Biochemist: The target is glutathione peroxidase from Pseudomonadota: MSQDTPPDRLANDPRSPFHDPAALERGIGVRFNGVERHNVEEYCVSEGWVRVPVGKSLDRRGNPMTVKVNGTVEVWYLS

The starting antibody Fv, numbered sequentially along each chain, is: VH: QVQLVQSGAEVKKPGASVKVSCKAFGYRLTAYDIHWVRQAPGQGLEWVGWIIPLDGDTNYAQKFQGRVTMTRDTSISTAYMELSRLRSDDTAVYYCARENEFLGFFDIWGQGTMVTVSS VL: DIQMTQSPSSVSASVGDRVTIACRASESVDLFLNWYQQRPGKAPQLLIYAARFLYSGVPSRFSGSGSGTDFTLTINSLQPEDFATYYCQQRRYYSSTFGGGTKLEIK

Predicted complex (target, then binder):
């Protein structure tokens, strides 16, 4: 029962210590402040935040610019 | 169980438009992003663009900008790709595919829709 | 646009052989590189994602490596069902590009 819940924190970045391919393969639904959201680069349920892109902006290294936004996070497996 | 089912083959004349549908079964259309990829006979895969069914946002390959429009109707779990001002080199099989947004791979593909553009 | 170049365009090999297919990007795609297999008359199927992770259900004889601009797909101990065309795909940023494909033929 509790094993079928996504990890507390997951990141898209393959270099992140929070990158968990097995969990991510199943697809992760994210609800932020009661509203379903796509384009989440990273989340943490216990700390209450998501990291999301800022439009199509890039940082000085050419990677998507992201911001951390605090709020209530719910996650579930899509499969 | 989980599948994407596309509309049937189309034959068009140059200058016409085509609209291909892609219906999702076994999952909520809004839970995943949809990409469109085409393949001319005997050729490789060519990315056309994506739509986010949740909010309708899109992004198109530069080659198709101005000629392609991607839409969806979430009430019938269906995504669409419309390509206008067709020319013979648009002859291809057009696939829809859903994307795992965290990992950026396409795990479920439609069966493909053959679009033939002939003078 | 990031261009993806695959080599070779075709390869002939025997059952049991080790086959390596290369994919090169015109600029860095970091680790955001996937590999697909397409059998004749079928839609592509995912093999490898994030350069090196084996998708669930894919046989362990498939492996991927590389980062940045240079990537390889390796098939150890080629099987008859591996007759197919293989595509790399970059999925960095907000767009995607496929390689030109590598057709694998069994002699």
């Amino acid at each position: 029962m509790s094993q079928d819940t996504p990890p507390d924190r997951l990141a898209n970045d393959p270099r992140s210590p929070f990158h968990d391919p097995a969990a991510l393969e199943r697809g992760i639904g994210v609800r932020f402040n009661g509203v379903e959201r796509h384009n989440v680069e990273e989340y943490c349920v216990s700390e209450g935040w998501v990291r999301v892109p800022v439009g199509k902006s890039l940082d000085r290294r050419g990677n998507p610019m992201t911001v951390k936004v605090n709020g209530t996070v719910e996650v579930w497996y899509l499969s | 169980q989980v599948q994407l089912v596309q509309s049937g083959a189309e034959v068009k004349k140059p200058g016409a438009s085509v609209k291909v549908s892609c219906k999702a079964f076994g999952y909520r259309l809004t839970a995943y992003d949809i990409h469109w990829v085409r393949q001319a006979p005997g050729q490789g895969l060519e990315w056309v663009g994506w739509i986010i069914p949740l909010d309708g946002d899109t992004n198109y390959a530069q080659k198709f900008q101005g000629r392609v429009t991607m839409t969806r109707d979430t009430s019938i779990s269906t995504a669409y790709m419309e390509l206008s001002r067709l020319r013979s080199d648009d002859t291809a099989v057009y696939y829809c595919a859903r994307e795992n947004e965290f990992l950026g791979f396409f795990d479920i593909w439609g069966q493909g829709t053959m679009v033939t553009v002939s003078s | 646009d990031i261009q993806m170049t695959q080599s070779p365009s075709s390869v002939s090999a025997s059952v049991g052989d080790r086959v390596t297919i290369a994919c090169r990007a015109s600029e860095s795609v970091d680790l955001f590189l996937n590999w697909y297999q397409q059998r004749p008359g079928k839609a592509p199927q995912l093999l490898i994602y994030a350069a090196r992770f084996l998708y669930s259900g894919v046989p362990s004889r498939f492996s991927g490596s590389g980062s940045g601009t240079d990537f390889t797909l390796t098939i150890n101990s080629l099987q008859p069902e591996d007759f197919a065309t293989y595509y790399c795909q970059q999925r960095r940023y907000y767009s995607s590009t496929f390689g030109g494909g590598t057709k694998l033929e069994i002699k």

Structural biologist: Every structure and binding effect here is computed, not measured.

Biochemist: What does VH Thr30→Asn do? The threonine's backbone hydrogen-bonds to target His38.

Structural biologist: The mutant ranks level with its parent, the best design so far, so threonine stays. Asparagine keeps the bond, presumably because it needs only the backbone.

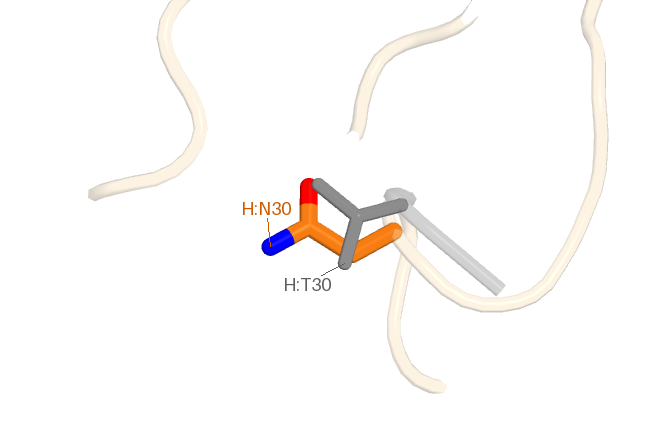
VH Thr30→Asn, with the old side chain gray and the new one orange; target residues, blue in close-ups, are too distant to appear here. Here and below, any dashes link polar atoms that lie close in one sampled model; a bond that most other predictions lack is treated as absent in the text.

Biochemist: And VL Tyr94→Ser? This CDR-L3 tyrosine lies against target Lys56 and Pro64 and hydrogen-bonds to the Gly55 backbone.

Structural biologist: It is predicted to bind more weakly. Serine's placement is uncertain, and it is probably too small to cover that surface.

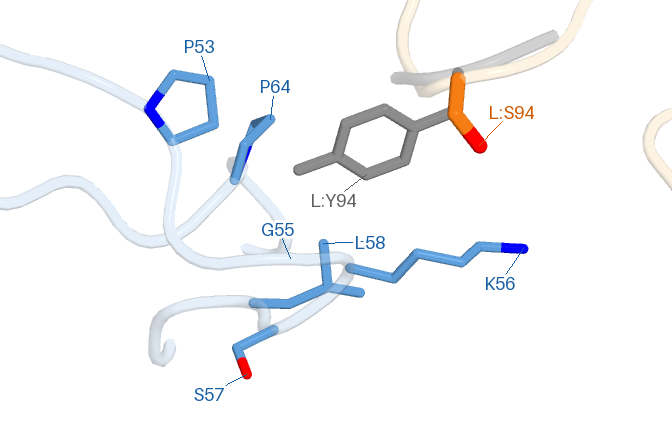
VL Tyr94→Ser, with target Gly55, Lys56 and Pro64.

Biochemist: In CDR-L2, VL Ser56 hydrogen-bonds to target Glu25 through both backbone and side chain. What about Ser56→Tyr?

Structural biologist: That ranks worse. The tyrosine cannot be placed reliably, and its hydroxyl likely sits too far out to replace serine's.

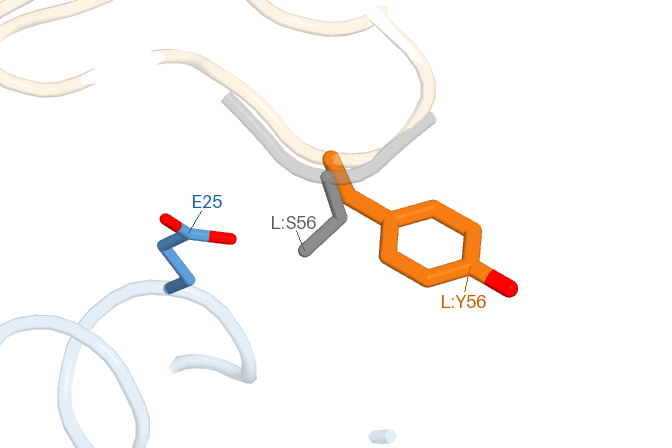
VL Ser56→Tyr beside target Glu25.

Biochemist: Its neighbor VL Tyr55 rests against the same glutamate. How does Tyr55→Lys fare?

Structural biologist: It comes out ahead in the prediction and becomes the parent. Lysine still contacts target Glu25, VL Ala50 gains target Pro14, and VL Tyr93 trades target Leu58 for a hydrogen bond to Asn63. A positive charge may suit the glutamate, but the benefit could depend on those surrounding shifts.

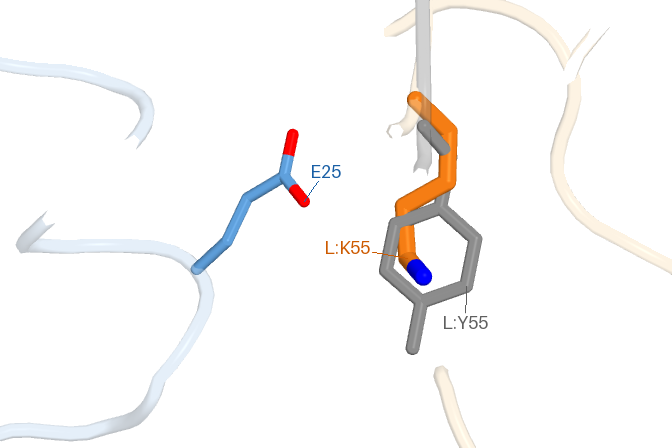
VL Tyr55→Lys beside target Glu25.

Biochemist: What about VH Glu101→Tyr/VL Phe32→Trp? The glutamate touches target His38 and hydrogen-bonds to the Asn39 backbone, while the phenylalanine covers target Pro14.

Structural biologist: The pair is predicted to bind more tightly and is carried forward. VH Tyr101 stretches along target His38 through Glu41, hydrogen-bonding to the latter, and VL Trp32 stays on the proline, although VH Thr30 loses its bond. Larger rings may bury more surface, but neither substitution can be credited alone.

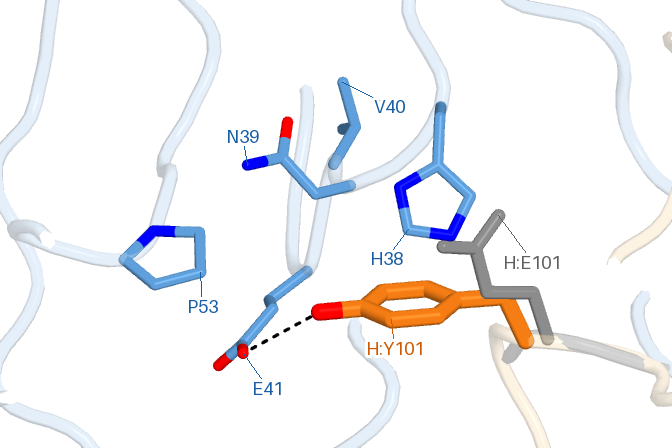
VH Glu101→Tyr, with target His38, Asn39, Val40 and Glu41.

Biochemist: And VH Ala31→Phe/Ile52→Thr/Asn59→Glu? The originals touch target Leu78, His38 and, faintly, Lys56, respectively.

Structural biologist: This mutant ranks far worse. VH Phe31 adds target Trp76 and VH Thr52 keeps His38, but VH Glu59 finds no lasting partner. Elsewhere, VH Tyr101 loses its bond to target Glu41, and contacts with target Arg37 and Ala11 disappear. The heavy-chain loops may be displaced, though by which substitution is unclear.

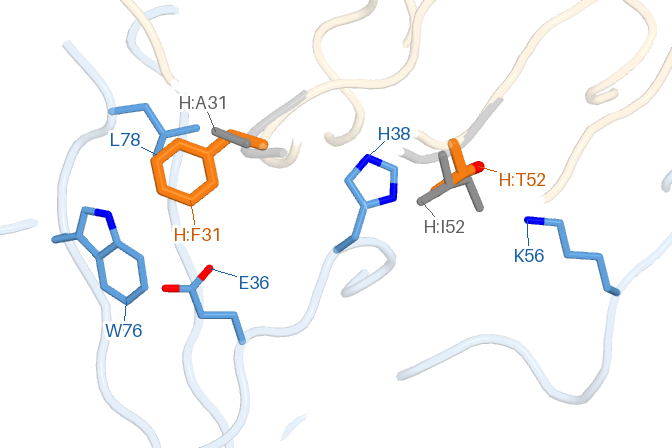
VH Ala31→Phe/Ile52→Thr, with target His38, Trp76 and Leu78.

Biochemist: Framework residue VL Tyr49 only grazes target His19, Pro21 and Glu25. What happens with Tyr49→Met?

Structural biologist: It is inferior by the score. Methionine settles against target Glu25, while other contacts come and go, with VL Phe53 leaving target Pro14. The tyrosine ring may help position its neighbors.

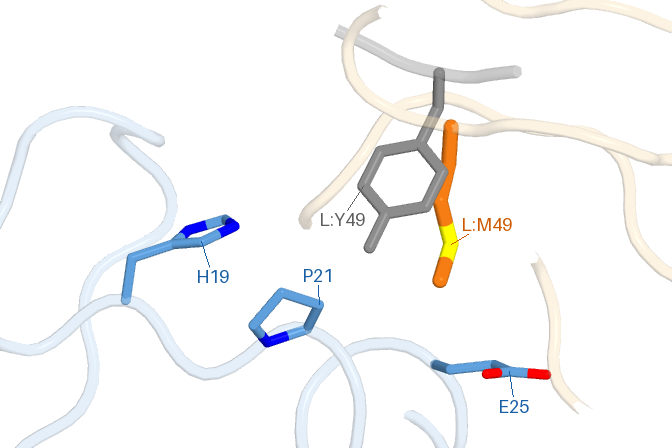
VL Tyr49→Met, with target His19, Pro21 and Glu25.

Biochemist: In CDR-H3, VH Gly104 has no consistent contact with the target. What does Gly104→Arg do?

Structural biologist: It is predicted to stabilize the complex and joins the parent. Arginine forms a salt bridge with target Glu41, which VH Phe102 stops touching, and VL Asp30 gains target Arg61. The likely benefit is a long, positive side chain reaching a carboxylate that glycine cannot.

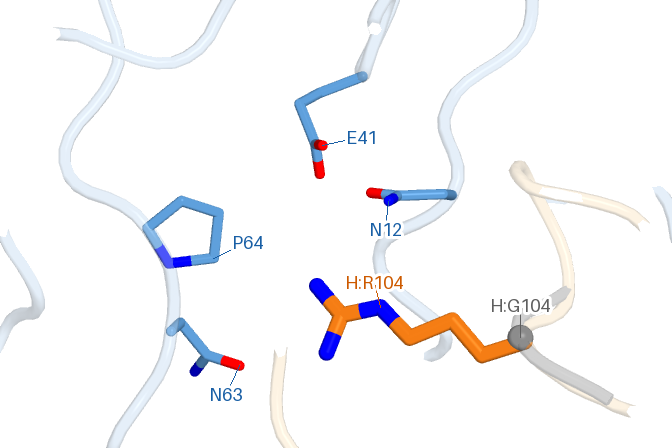
VH Gly104→Arg, with target Asn12, Glu41, Asn63 and Pro64.

Biochemist: How about VH Leu54→Tyr, where the CDR-H2 leucine lies along target Glu36, Arg37 and His38?

Structural biologist: It comes out behind in the prediction. Tyrosine keeps target His38 and hydrogen-bonds to the Glu36 backbone, but packs less broadly. VL Asp30 also loses target Arg61, and VL Tyr49 loses a bond to target Glu25. Leucine may simply fit this stretch better.

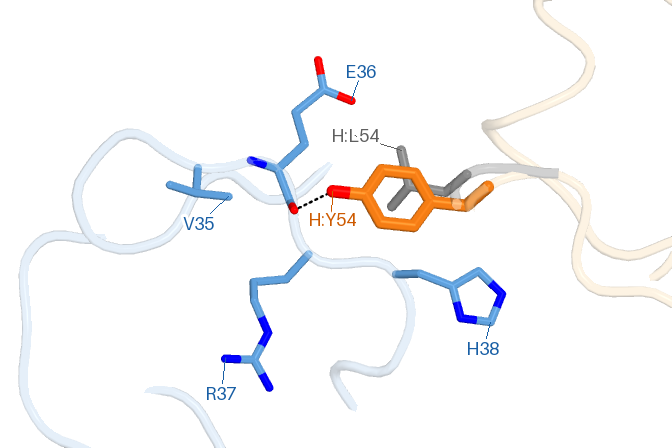
VH Leu54→Tyr, with target Glu36, Arg37 and His38.

Biochemist: And VH Asp33→Ser/VH Tyr101→Glu/VL Tyr94→Leu? The aspartate hydrogen-bonds to target His38, the VH tyrosine contacts target His38, Asn39 and Glu41, and the VL tyrosine leans on target Lys56.

Structural biologist: The combination is superior by the score and becomes the parent. VH Ser33 only brushes target His38, while the restored VH Glu101 hydrogen-bonds to that histidine and the Asn39 backbone. VL Leu94 keeps the lysine contact. VH Thr30, VH Asn100 and VL Ser28 gain hydrogen bonds too. Removing the aspartate might make room for another acid near the histidine, but the individual effects are unresolved.

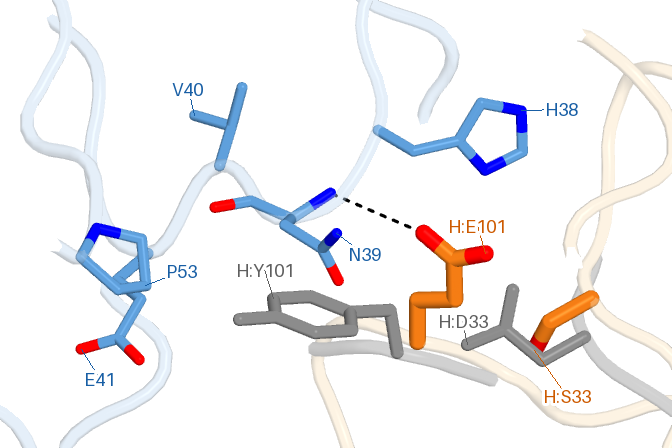
VH Asp33→Ser/Tyr101→Glu, with target His38, Asn39 and Glu41.

Biochemist: What of VH Phe102→Leu/VL Asp30→Thr/VL Leu94→Tyr? The phenylalanine sits among target Asn12, Leu24, Ile28, Val40 and Tyr43. The aspartate pairs with target Arg15 and contacts Arg61 and Asn63, and the leucine touches target Lys56.

Structural biologist: That is predicted to bind far more weakly. VH Leu102 picks up target Glu41 but loses Val40 and Tyr43, and VL Thr30 lacks the salt bridge. VL Tyr94 adds target Pro53 and a bond to the Gly55 backbone, while other light-chain contacts drop away. An underfilled pocket and a lost charge pair could both contribute.

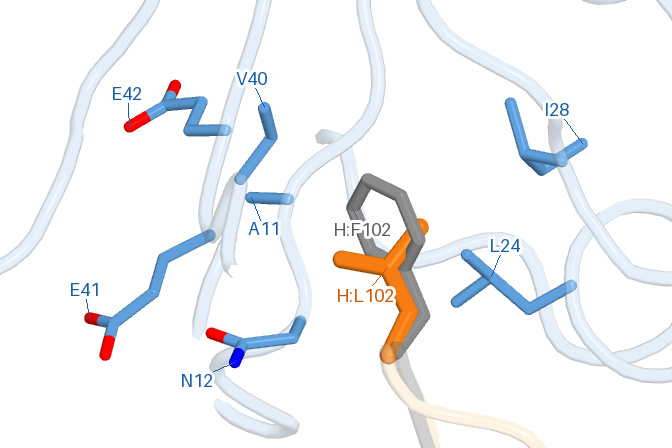
VH Phe102→Leu, with target Asn12, Leu24, Ile28, Val40 and Glu41.

Biochemist: VL Lys55 now makes a salt bridge with target Glu25. What does reverting it, Lys55→Tyr, do?

Structural biologist: The ranking hardly moves, and lysine stays. Tyrosine lies against the glutamate, as does VH Phe105 now, perhaps offsetting the lost bridge. Lysine's earlier advantage seems to depend on context.

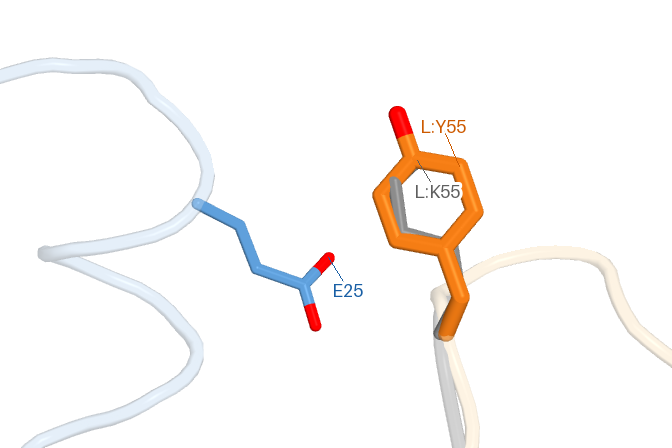
VL Lys55→Tyr beside target Glu25.

Biochemist: And VH Leu103→Arg/VL Leu31→Asp? The first leucine covers target Leu24 and Glu25, the second target Pro14 and Arg15.

Structural biologist: The pair comes out far behind in the prediction. VH Arg103 keeps those contacts and adds target Pro21. VL Asp31 forms a salt bridge with target Arg15 but leaves Pro14, and VL Tyr49 lets go of target Glu25. One or both sites probably need nonpolar packing, since burying a charge means stripping away its water.

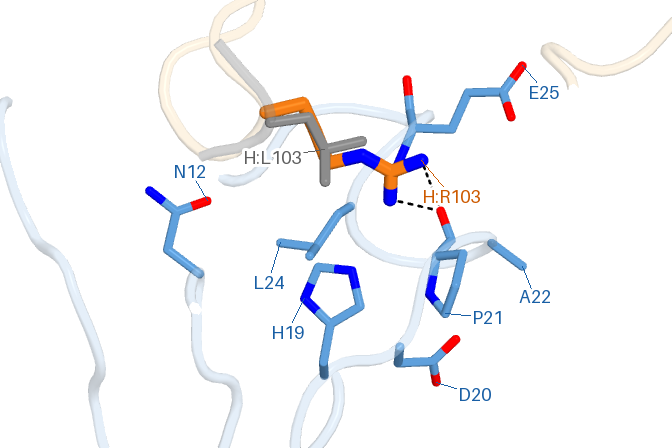
VH Leu103→Arg, with target Pro21, Leu24 and Glu25.

Biochemist: VL Ser28 hydrogen-bonds to the backbone of target Arg61. How does Ser28→Gly compare?

Structural biologist: Predicted binding is about the same, so serine remains. Glycine merely skims target Arg61 and Gly62, suggesting that the bond adds little.

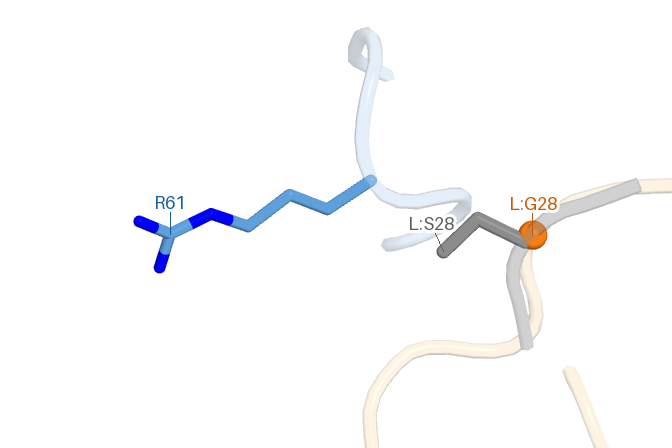
VL Ser28→Gly beside target Arg61.

Biochemist: What about VH Phe102→Val alone, in that pocket of target Asn12, Leu24, Ile28, Val40 and Tyr43?

Structural biologist: It is predicted to destabilize the complex. Valine reaches only target Asn12 and Leu24. VH Glu101 also loses its bond to target Asn39, and VL Trp32 its contact with target Asn12. This largely hydrophobic pocket apparently needs a bigger side chain.

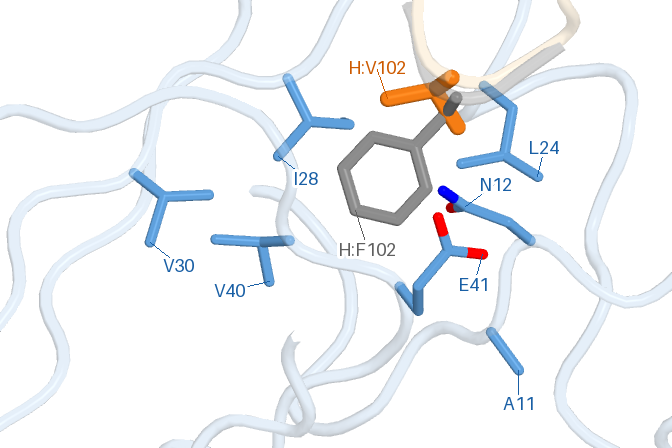
VH Phe102→Val, with target Asn12, Leu24, Ile28 and Val40.

Biochemist: And VL Arg92→Ser, where the arginine rests on target Gly62?

Structural biologist: It roughly ties with the parent, which is retained. Serine makes only glancing contact with target Leu58, so arginine's length and charge seem dispensable.

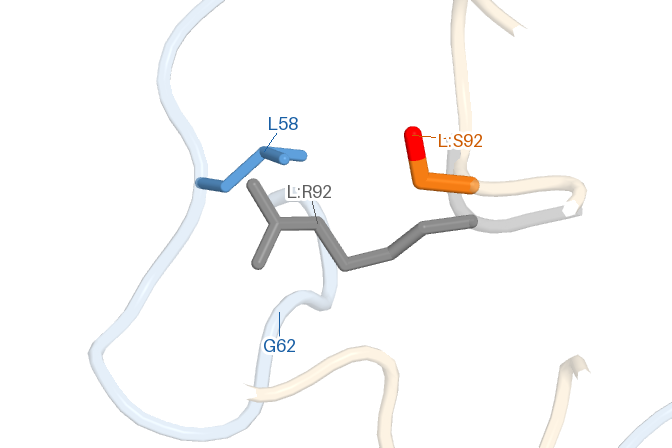
VL Arg92→Ser, with target Leu58 and Gly62.

Biochemist: VH Ile52 sits against target His38. What does Ile52→Asn do?

Structural biologist: It ranks about equally, and isoleucine stays. Asparagine adds a hydrogen bond to the histidine and VH Leu54 regains target Arg37, but VH Asn100 loses its bond to target Glu25. These changes may cancel.

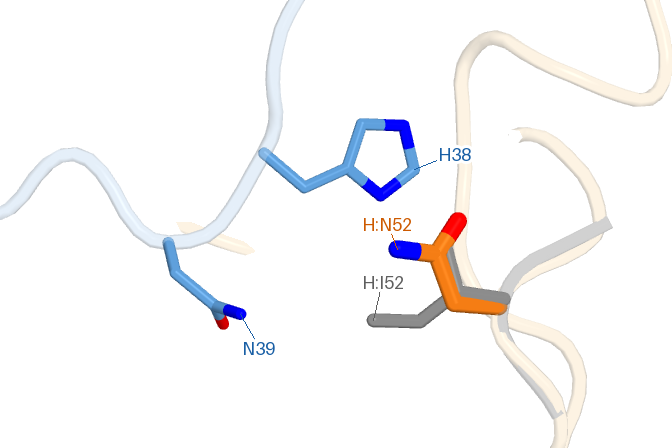
VH Ile52→Asn, with target His38 and Asn39.

Biochemist: How about VH Leu54→Tyr/VH Asn100→Asp/VL Ser56→Phe? The leucine touches target Glu36 and His38, the asparagine hydrogen-bonds to the backbone of target Leu24 and Glu25, and the serine bonds to that same glutamate.

Structural biologist: This mutant is far inferior by the score. VH Tyr54 keeps the packing, but VH Asp100 loses those bonds, and VL Phe56 bonds only through its backbone. VL Lys55 also loses its packing against target Glu25. Aspartate cannot donate hydrogen bonds to backbone carbonyls, which may matter, but substitutions at the other two positions also rank worse alone.

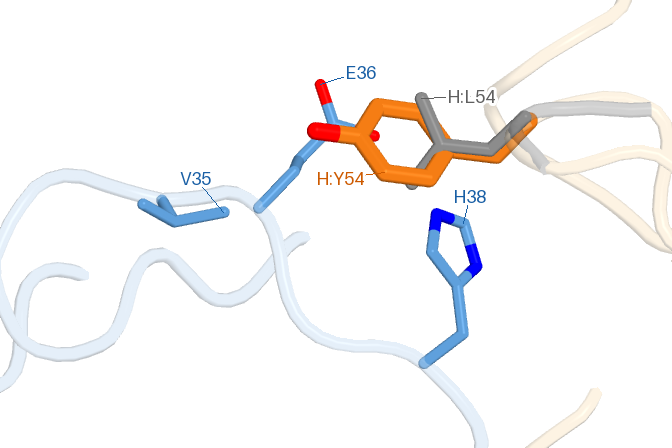
VH Leu54→Tyr, with target Val35, Glu36 and His38.

Biochemist: Which design is best overall?

Structural biologist: The one carrying VH Asp33→Ser/Gly104→Arg and VL Phe32→Trp/Tyr55→Lys/Tyr94→Leu, with VH Glu101 restored. It ranks far better than the start, and its interface is predicted with confidence. Its sequence is: VH: QVQLVQSGAEVKKPGASVKVSCKAFGYRLTAYSIHWVRQAPGQGLEWVGWIIPLDGDTNYAQKFQGRVTMTRDTSISTAYMELSRLRSDDTAVYYCARENEFLRFFDIWGQGTMVTVSS VL: DIQMTQSPSSVSASVGDRVTIACRASESVDLWLNWYQQRPGKAPQLLIYAARFLKSGVPSRFSGSGSGTDFTLTINSLQPEDFATYYCQQRRYLSSTFGGGTKLEIK

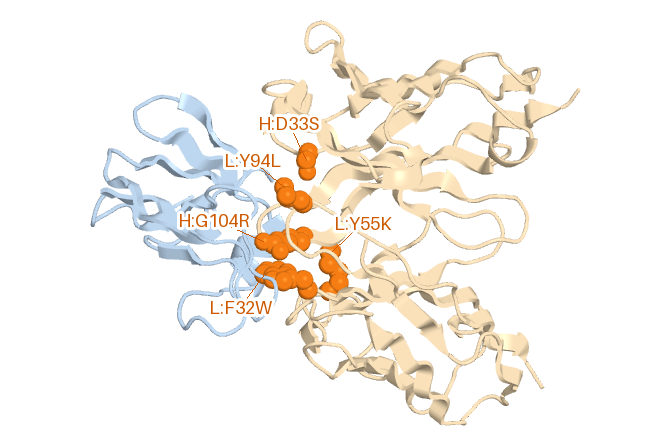
The whole final complex, with the target pale blue, the binder pale orange and side chains that differ from the start as orange spheres.

Biochemist: So what does this target want from a binder?

Structural biologist: The predictions favor an interface built around CDR-H3, with a large aromatic, VH Phe102, in the pocket lined by target Leu24, Ile28, Val40 and Tyr43, and a positive VH Arg104 opposite target Glu41. Around target Glu25 they favor the small hydroxyl of VL Ser56 and the ring of VL Tyr49, with lysine or tyrosine at VL position 55. Leucine suits VH position 54, and VL position 94 appears to need some bulk against target Lys56.

With less certainty, because the evidence comes from combined substitutions, they favor a hydrogen-bond donor at VH Asn100, nonpolar VH Leu103 and VL Leu31, an aromatic VL Trp32 on target Pro14, and the acids VH Glu101 and VL Asp30 facing target His38 and Arg15, respectively. VH Thr30, VH Ile52, VL Ser28 and VL Arg92 each tolerate the substitution tried alone. The predictions argue against shrinking VH Phe102, putting rings at VH position 54 or VL position 56, and replacing both VH Leu103 and VL Leu31 with charged residues, even with opposite charges nearby.